The nanobody covered a surface of an ABM domain-containing protein from Venturia made up of a helical stretch, the loop after it and adjoining strands. The site was rich in lysines, with some acidic and nonpolar side chains among them.

Target sequence: MSTQSTIHITFELPPKSLPKFYNALKTLQQHVIAEPECVYFNCFELPKQPGKVRIVKIWNQDKKWRKEAQARKSYYEPFMRVVNALETKPKKVEALQPIEGFYFGR

Starting nanobody: QVQLQESGGGLVQAGGSLRLSCAASGNIVSRYSIGWYRQAPGKEREFVAAINPNGNTDYADSVKGRFTISRDNAKNTVYLQMNSLKPEDTAVYYCASDWGDYWGQGTQVTVSS

Computed backbone of the complex, before any changes:
């Protein structure tokens, strides 16, 4: 049985900094989606909340694997440096536990 | 492997102060945001405060002006200074990193009236 892990990350940024943030995110995305374990990657704005942006990632591996694998991947560091310089509040990270039987992707 | 260890909890009278520490293994305090959360019996875990590597902070409204979060990168440690404590602050306090979803074991804070 395949286990998945889902991560939501919500950023708070000055709206004028969004172009610089999205440029750094495009580079991170290329690395993340190249990983065979990545099943989903998308980026969303939050309506009525200028400067709030959310990334959703789904891995086809459990939470333990994700934590161990991510700690070894240096490609997050350039992105983290950009975000840390731009964000007005610390990002919020939520790990979600998938409930078996509801996944559908086309 | 990242580990987080809380310390500094205890029993204190209302109006008193405590300082909590979150010591991290690995070099994560200079790279990641660290946050404090708390949970009282029968209640949901709630956000208290967070600090990012550049020093930007966020606080829950219920603690603004009374609690101060800070960091010491050389010691790989984040602190929560809790002043003007109230019985409502009684809870187990946890620290957590923003990356990797690591949580500590928790430290009990009890504020007596």
């Amino acid at each position: 049985m395949s286990t998945q892990s889902t991560i939501h990350i919500t950023f708070e940024l000055p709206p004028k900094s969004l172009p610089k943030f999205y440029n750094a995110l495009k580079t991170l995305q290329q690395h993340v989606i190249a990983e065979p374990e990545c099943v989903y990657f998308n980026c969303f704005e939050l309506p009525k909340q200028p400067g709030k942006v959310r990334i959703v990632k789904i891995w086809n591996q459990d939470k333990k694997w994700r934590k161990e694998a991510q700690a070894r991947k240096s490609y997050y560091e350039p992105f983290m440096r950009v975000v840390n310089a731009l964000e007005t509040k610390p990002k919020k990270v939520e790990a979600l536990q998938p409930i078996e039987g509801f996944y559908f992707g086309r | 492997q990242v580990q987080l260890q809380e310390s500094g909890g205890g029993l204190v009278q209302a109006g008193g102060s405590l300082r909590l520490s979150c010591a991290a293994s690995g070099n994560i305090v200079s790279r990641y945001s660290i946050g404090w959360y708390r949970q009282a019996p029968g209640k949901e875990r709630e956000f208290v405060a967070a600090i990012n590597p550049n020093g930007n902070t966020d606080y829950a409204d219920s603690v603004k002006g009374r609690f101060t979060i800070s960091r010491d990168n050389a010691k790989n440690t984040v602190y929560l200074q809790m002043n003007s404590l109230k019985p409502e602050d009684t809870a187990v306090y946890y620290c957590a990193s923003d990356w990797g979803d690591y949580w500590g074991q928790g430290t009990q804070v009890t504020v007596s009236s």

Structures and outcomes alike were computed rather than measured, so every effect on binding is a prediction. Numbering is sequential along each chain and follows no antibody scheme. Each candidate carried one substitution in the binder and was compared with the baseline, the best design up to that point.

## Candidate 1: P53→V

For the P53→V variant, predicted binding deteriorated. P53, in CDR2, had rested against target N84, and the valine variant could not be placed reliably on the target. Proline restricts the backbone, so it may have held this loop in a useful shape.

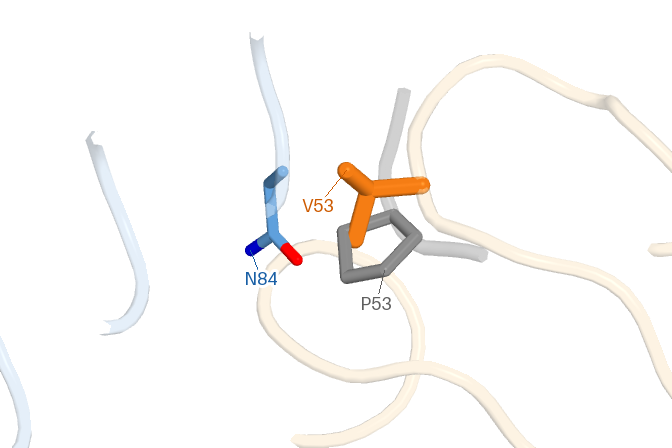
P53→V near target N84, with the old side chain in gray, the new one in orange and target residues in blue. Dashes in these pictures mark polar contacts in a single prediction; only those that persist from model to model count as bonds in the text.

## Candidate 2: D58→G

In a word, the prediction for D58→G was worse. The CDR2 aspartate had formed salt bridges with target K89 and K92. No dependable pose emerged with glycine, which has no side chain to offer either lysine.

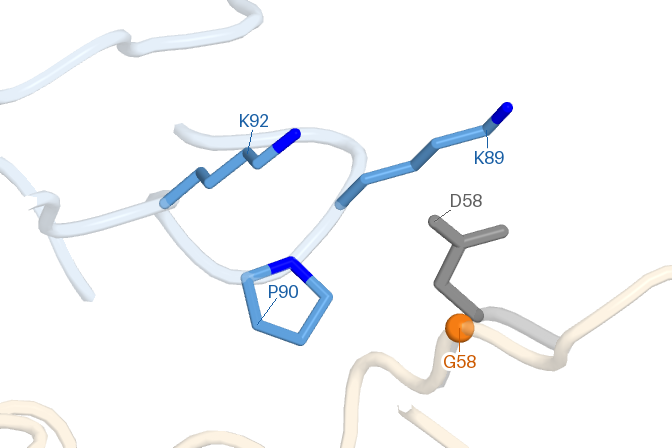
D58→G with target K89, P90 and K92.

## Candidate 3: D58→Q

What D58→Q produced was weaker modelled binding. Glutamine is polar but cannot replace the salt bridges to target K89 and K92, and the pose was again uncertain. Together with the glycine result, this suggested that the negative charge mattered.

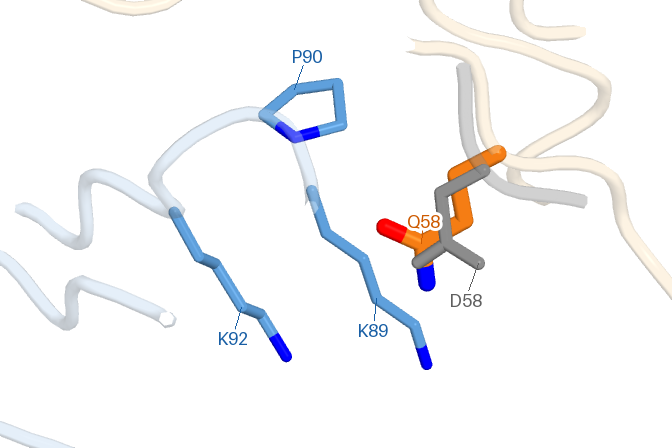
D58→Q beside target K89, P90 and K92.

## Candidate 4: N54→R

N54→R was predicted to make the nanobody a looser binder than the baseline. In CDR2, N54 had lain against target N84 and hydrogen-bonded to its backbone. Arginine touched both N84 and A85 of the target and bonded to the A85 backbone instead. The longer reach apparently suited this spot less well than the compact amide.

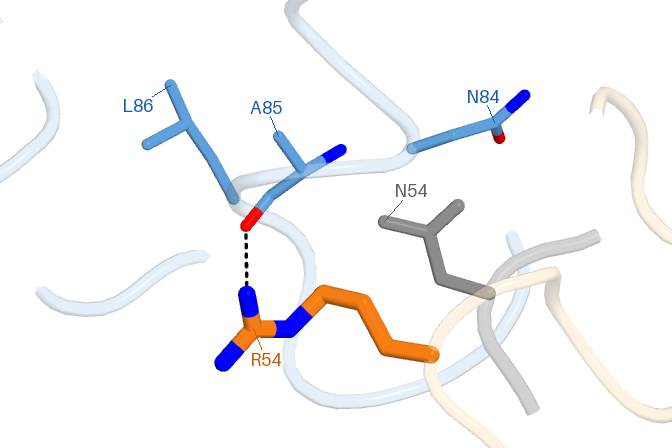
N54→R with target N84, A85 and L86.

## Candidate 5: I51→L

For the I51→L variant, the modelled interface bound worse. Either side chain at this CDR2 position only grazed target P90, so the contacts did not explain the loss.

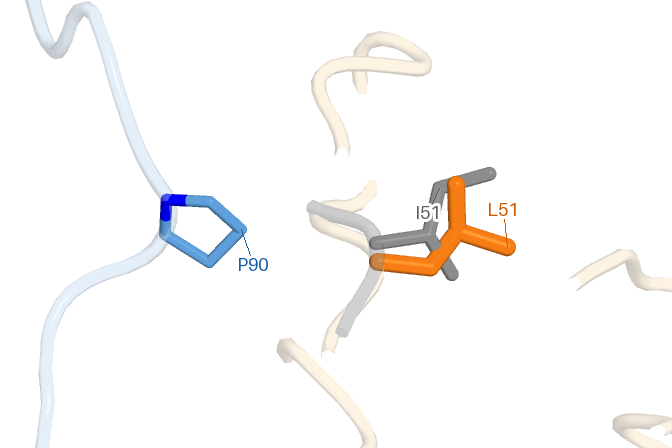
I51→L near target P90.

## Candidate 6: S33→D

Following S33→D, the nanobody was expected to bind far less tightly. S33, in CDR1, had made only faint contact with target E87, P90 and K91, and the variant had no trustworthy pose. A larger, charged group may have been crowded there and repelled by target E87.

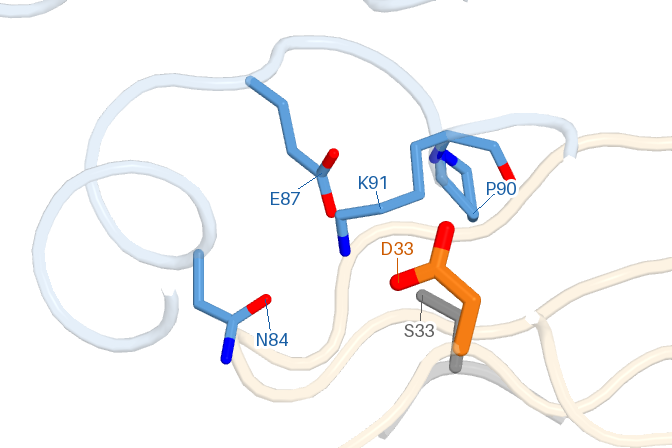
S33→D laid onto the earlier design's pose, with target N84, E87, P90 and K91.

## Candidate 7: N52→D

With N52→D, computed binding deteriorated sharply. N52, in CDR2, had sat against target E87 and P90, hydrogen-bonding to E87 and to the backbone of N84. The variant could not be positioned with confidence. Aspartate has nearly the same shape, so the likely problems were the lost hydrogen-bond donor and a negative charge facing the target's glutamate.

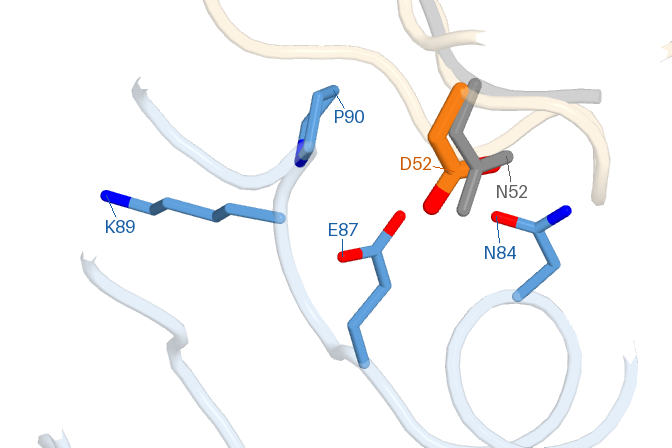
N52→D laid onto the earlier design's pose, with target N84, E87, K89 and P90.

## Candidate 8: S33→N

The one-word forecast for S33→N was worse. Asparagine pressed against target P90, which serine had only brushed, yet the closer contact brought no net benefit. Both replacements tried here were larger than serine, suggesting limited room, with an extra penalty for aspartate's charge.

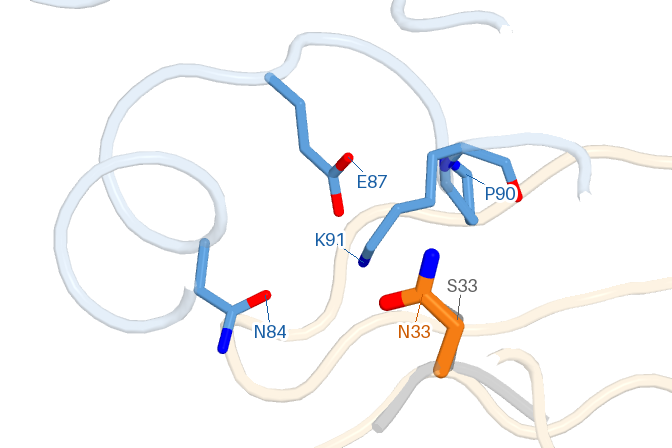
S33→N among target N84, E87, P90 and K91.

## Candidate 9: T57→R

T57→R produced essentially unaltered binding in the prediction. The CDR2 threonine had skimmed target K89 and P90, while arginine skimmed only P90. Binder N54 lost its hydrogen bond to the target N84 backbone, and binder W99 lost contact with target I9, at no evident cost. The starting design remained the baseline.

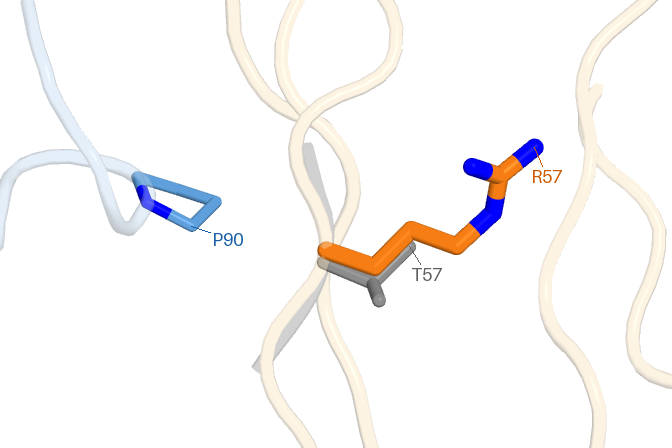
T57→R near target P90.

## Candidate 10: G100→L

G100→L made the nanobody a tighter predicted binder and was carried forward. In CDR3, glycine had lightly touched target R66 and K67, and leucine touched K67 and A71 just as lightly. Elsewhere, binder F47 and D98 stopped packing against target K92 and K91, respectively, and binder N54 lost its bond to the target N84 backbone. These contacts offered no clear reason for the gain, though replacing a flexible glycine may have steadied the loop.

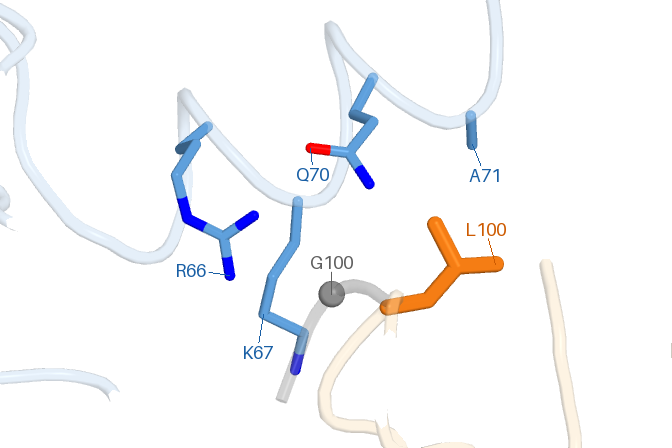
G100→L with target R66, K67, Q70 and A71.

## Candidate 11: P53→N

For P53→N, the computed interface bound far worse than that of the new baseline. Proline had leaned on target N84, and asparagine gave no reliable pose. A nonpolar and a polar replacement had now both fallen short, which pointed to a role for the proline ring itself.

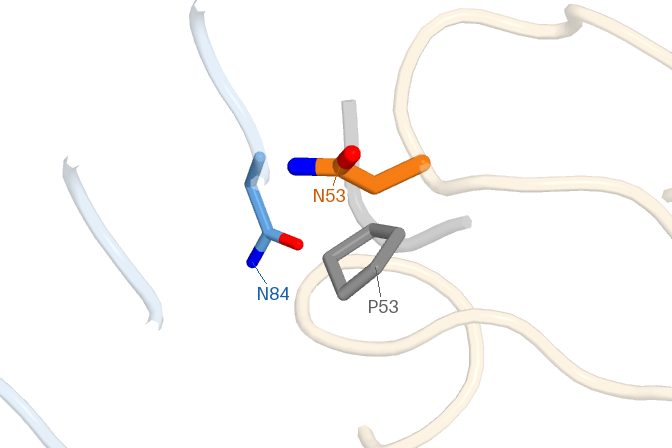
P53→N beside target N84.

## Candidate 12: N54→D

After N54→D, the nanobody was expected to bind much less tightly. Asparagine had still rested on target N84 in the baseline, whereas the variant's placement was uncertain. Aspartate may have put an unfavorable charge near the target's backbone carbonyls and E87.

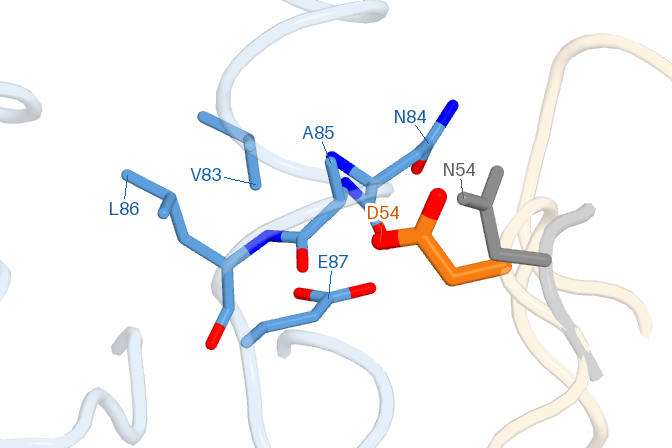
N54→D laid onto the earlier design's pose, with target V83, N84, A85, L86 and E87.

## Candidate 13: N54→W

For the N54→W variant, predicted binding fell steeply. Where asparagine had fitted against target N84, tryptophan yielded no convincing pose, perhaps because of its bulk. Arginine, aspartate and tryptophan together suggested that this position needed a side chain both small and neutral.

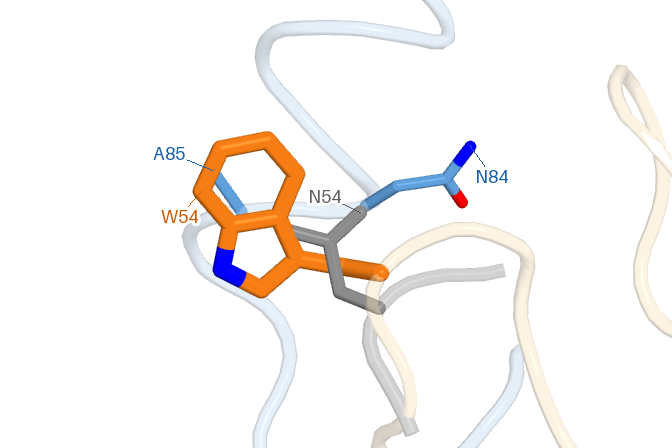
N54→W with target N84 and A85.

## Candidate 14: D98→F

Put briefly, the prediction for D98→F was far worse. In this baseline, the CDR3 aspartate made only marginal contact with target K91 and V93, and phenylalanine packed against V93. The contacts alone did not account for so large a loss. An acid may have suited the nearby target lysines better, as the starting design's salt bridge to K91 suggested.

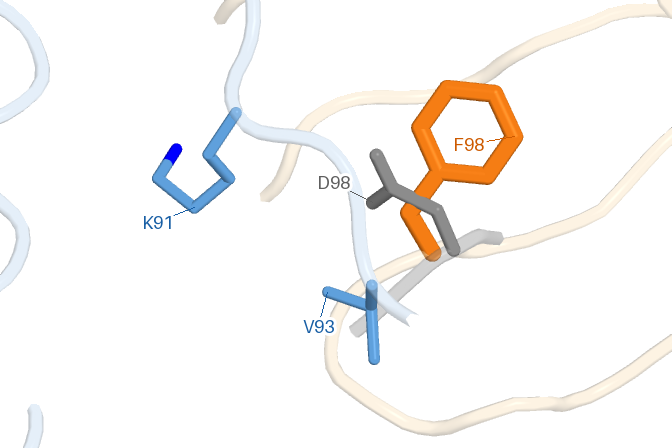
D98→F beside target K91 and V93.

## Candidate 15: V29→F

What V29→F produced was much tighter modelled binding, and it joined L100 in the baseline. Neither side chain at this CDR1 position kept any consistent contact with the target. The visible change was at binder W99, which gained packing against target V93 and lost it against Q70. The benefit was presumably indirect, perhaps through the way the binder's loops were supported.

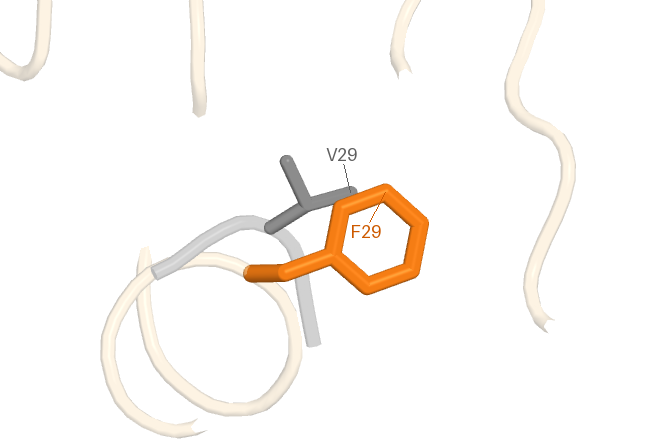
V29→F, with no target residue close enough to be drawn.

## Candidate 16: T57→H

T57→H was predicted to leave binding neither appreciably tighter nor looser, and it was not kept. Histidine, like threonine, only brushed target T88, K89 and P90. Since arginine had also been tolerated, this side chain seemed to contribute little.

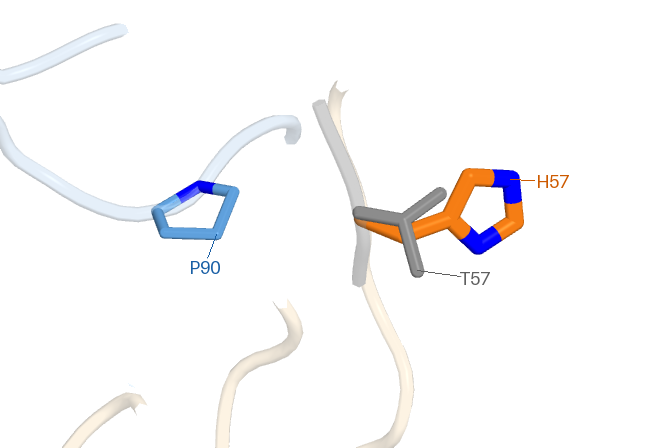
T57→H near target P90.

## Candidate 17: L100→G

With the reversion L100→G, the modelled interface bound worse, so leucine stayed. By now leucine was packed against target A71, whereas glycine only grazed K67 and Q70. Binder D98 traded its contact with target V93 for a salt bridge to K91, and binder R31 and W99 gained contacts with target M80 and Q70, respectively. These apparently did not make up for leucine's nonpolar contact or its restraint on the loop.

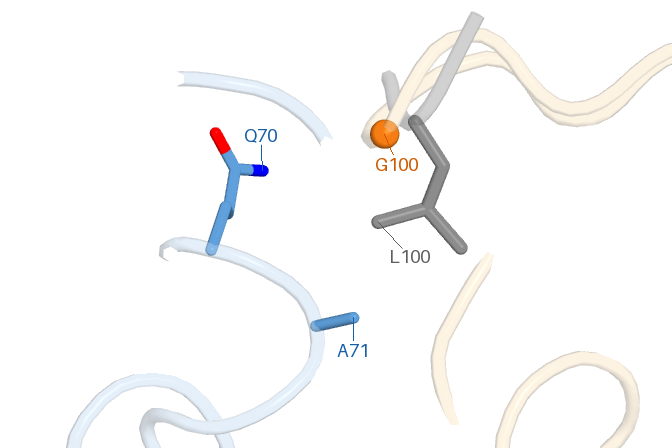
L100→G with target Q70 and A71.

## Candidate 18: R31→I

Following R31→I, the nanobody was expected to bind more tightly, and the substitution entered the baseline. The CDR1 arginine had formed a salt bridge with target E77. Isoleucine instead nestled against target E77 and M80, while its backbone kept the hydrogen bond to target N84. Binder N52 and W99 lost packing against target E87 and K91, respectively. Exposed salt bridges often add little because water competes for both charges, so nonpolar contact was plausibly worth more here.

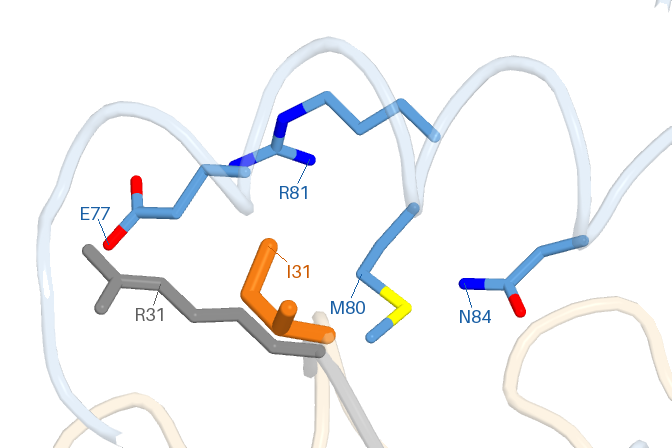
R31→I with target E77, M80, R81 and N84.

## Candidate 19: I31→K

For the I31→K variant, predicted binding deteriorated, and isoleucine was retained. Lysine restored the salt bridge to target E77 and kept the backbone hydrogen bond to N84, but gave up the packing against E77 and M80. Binder W99 regained contact with target K91. Isoleucine had now outperformed both basic residues, supporting a preference for nonpolar packing on this patch.

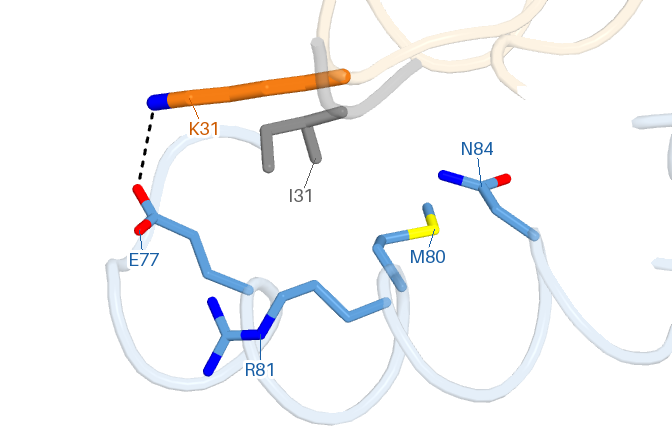
I31→K beside target E77, M80, R81 and N84.

## The resulting design

The best design was V29→F + R31→I + G100→L. It was predicted to bind far better than the starting nanobody, and its interface was modelled with confidence.

Final nanobody: QVQLQESGGGLVQAGGSLRLSCAASGNIFSIYSIGWYRQAPGKEREFVAAINPNGNTDYADSVKGRFTISRDNAKNTVYLQMNSLKPEDTAVYYCASDWLDYWGQGTQVTVSS

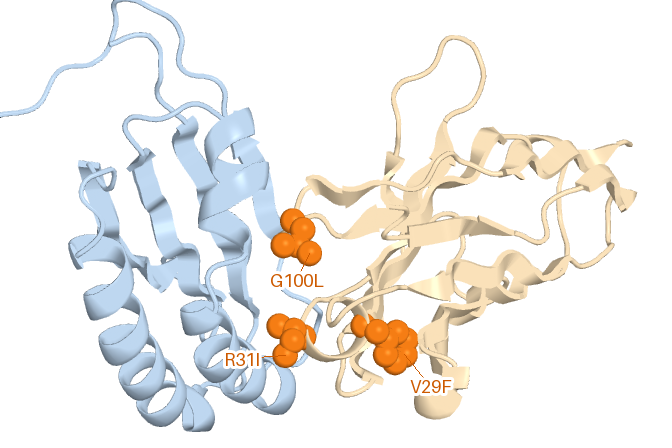
The whole final complex, with the target in pale blue, the binder in pale orange and the side chains that differ from the start as orange spheres.

## What the predictions favored

Along the target's helical stretch, the predictions favored nonpolar side chains: binder I31 against target E77 and M80, and binder L100 against target A71. Phenylalanine at binder position 29 gave the largest gain despite having no steady contact with the target. Binder W99 lay against target I9, Y76, M80 and V93, binder Y32 met target M80, and binder D101 and Y102 met target K67. Those binder residues were never varied, so their importance was inferred from contacts alone.

From target N84 through V93, the predictions favored the binder's original, mostly polar residues. That meant a small serine at 33, a hydrogen-bond-donating amide at 52, proline at 53 and a compact, neutral asparagine at 54. Aspartate was preferred at 58, facing target K89 and K92, and at 98, where it finally hydrogen-bonded to the target V93 backbone. Binder position 51 preferred isoleucine to leucine, while 57 tolerated both replacements tried.

The binder substitutions to avoid most, by these predictions, were aspartate at 33, 52 or 54, asparagine in place of P53, and a bulky aromatic at 54 or 98. Removing the charge at 58, or returning to a basic residue at 31 or glycine at 100, was also disfavored. Although the site was rich in lysines, negative charge appeared useful only at particular positions, and an added contact did not by itself mean tighter predicted binding.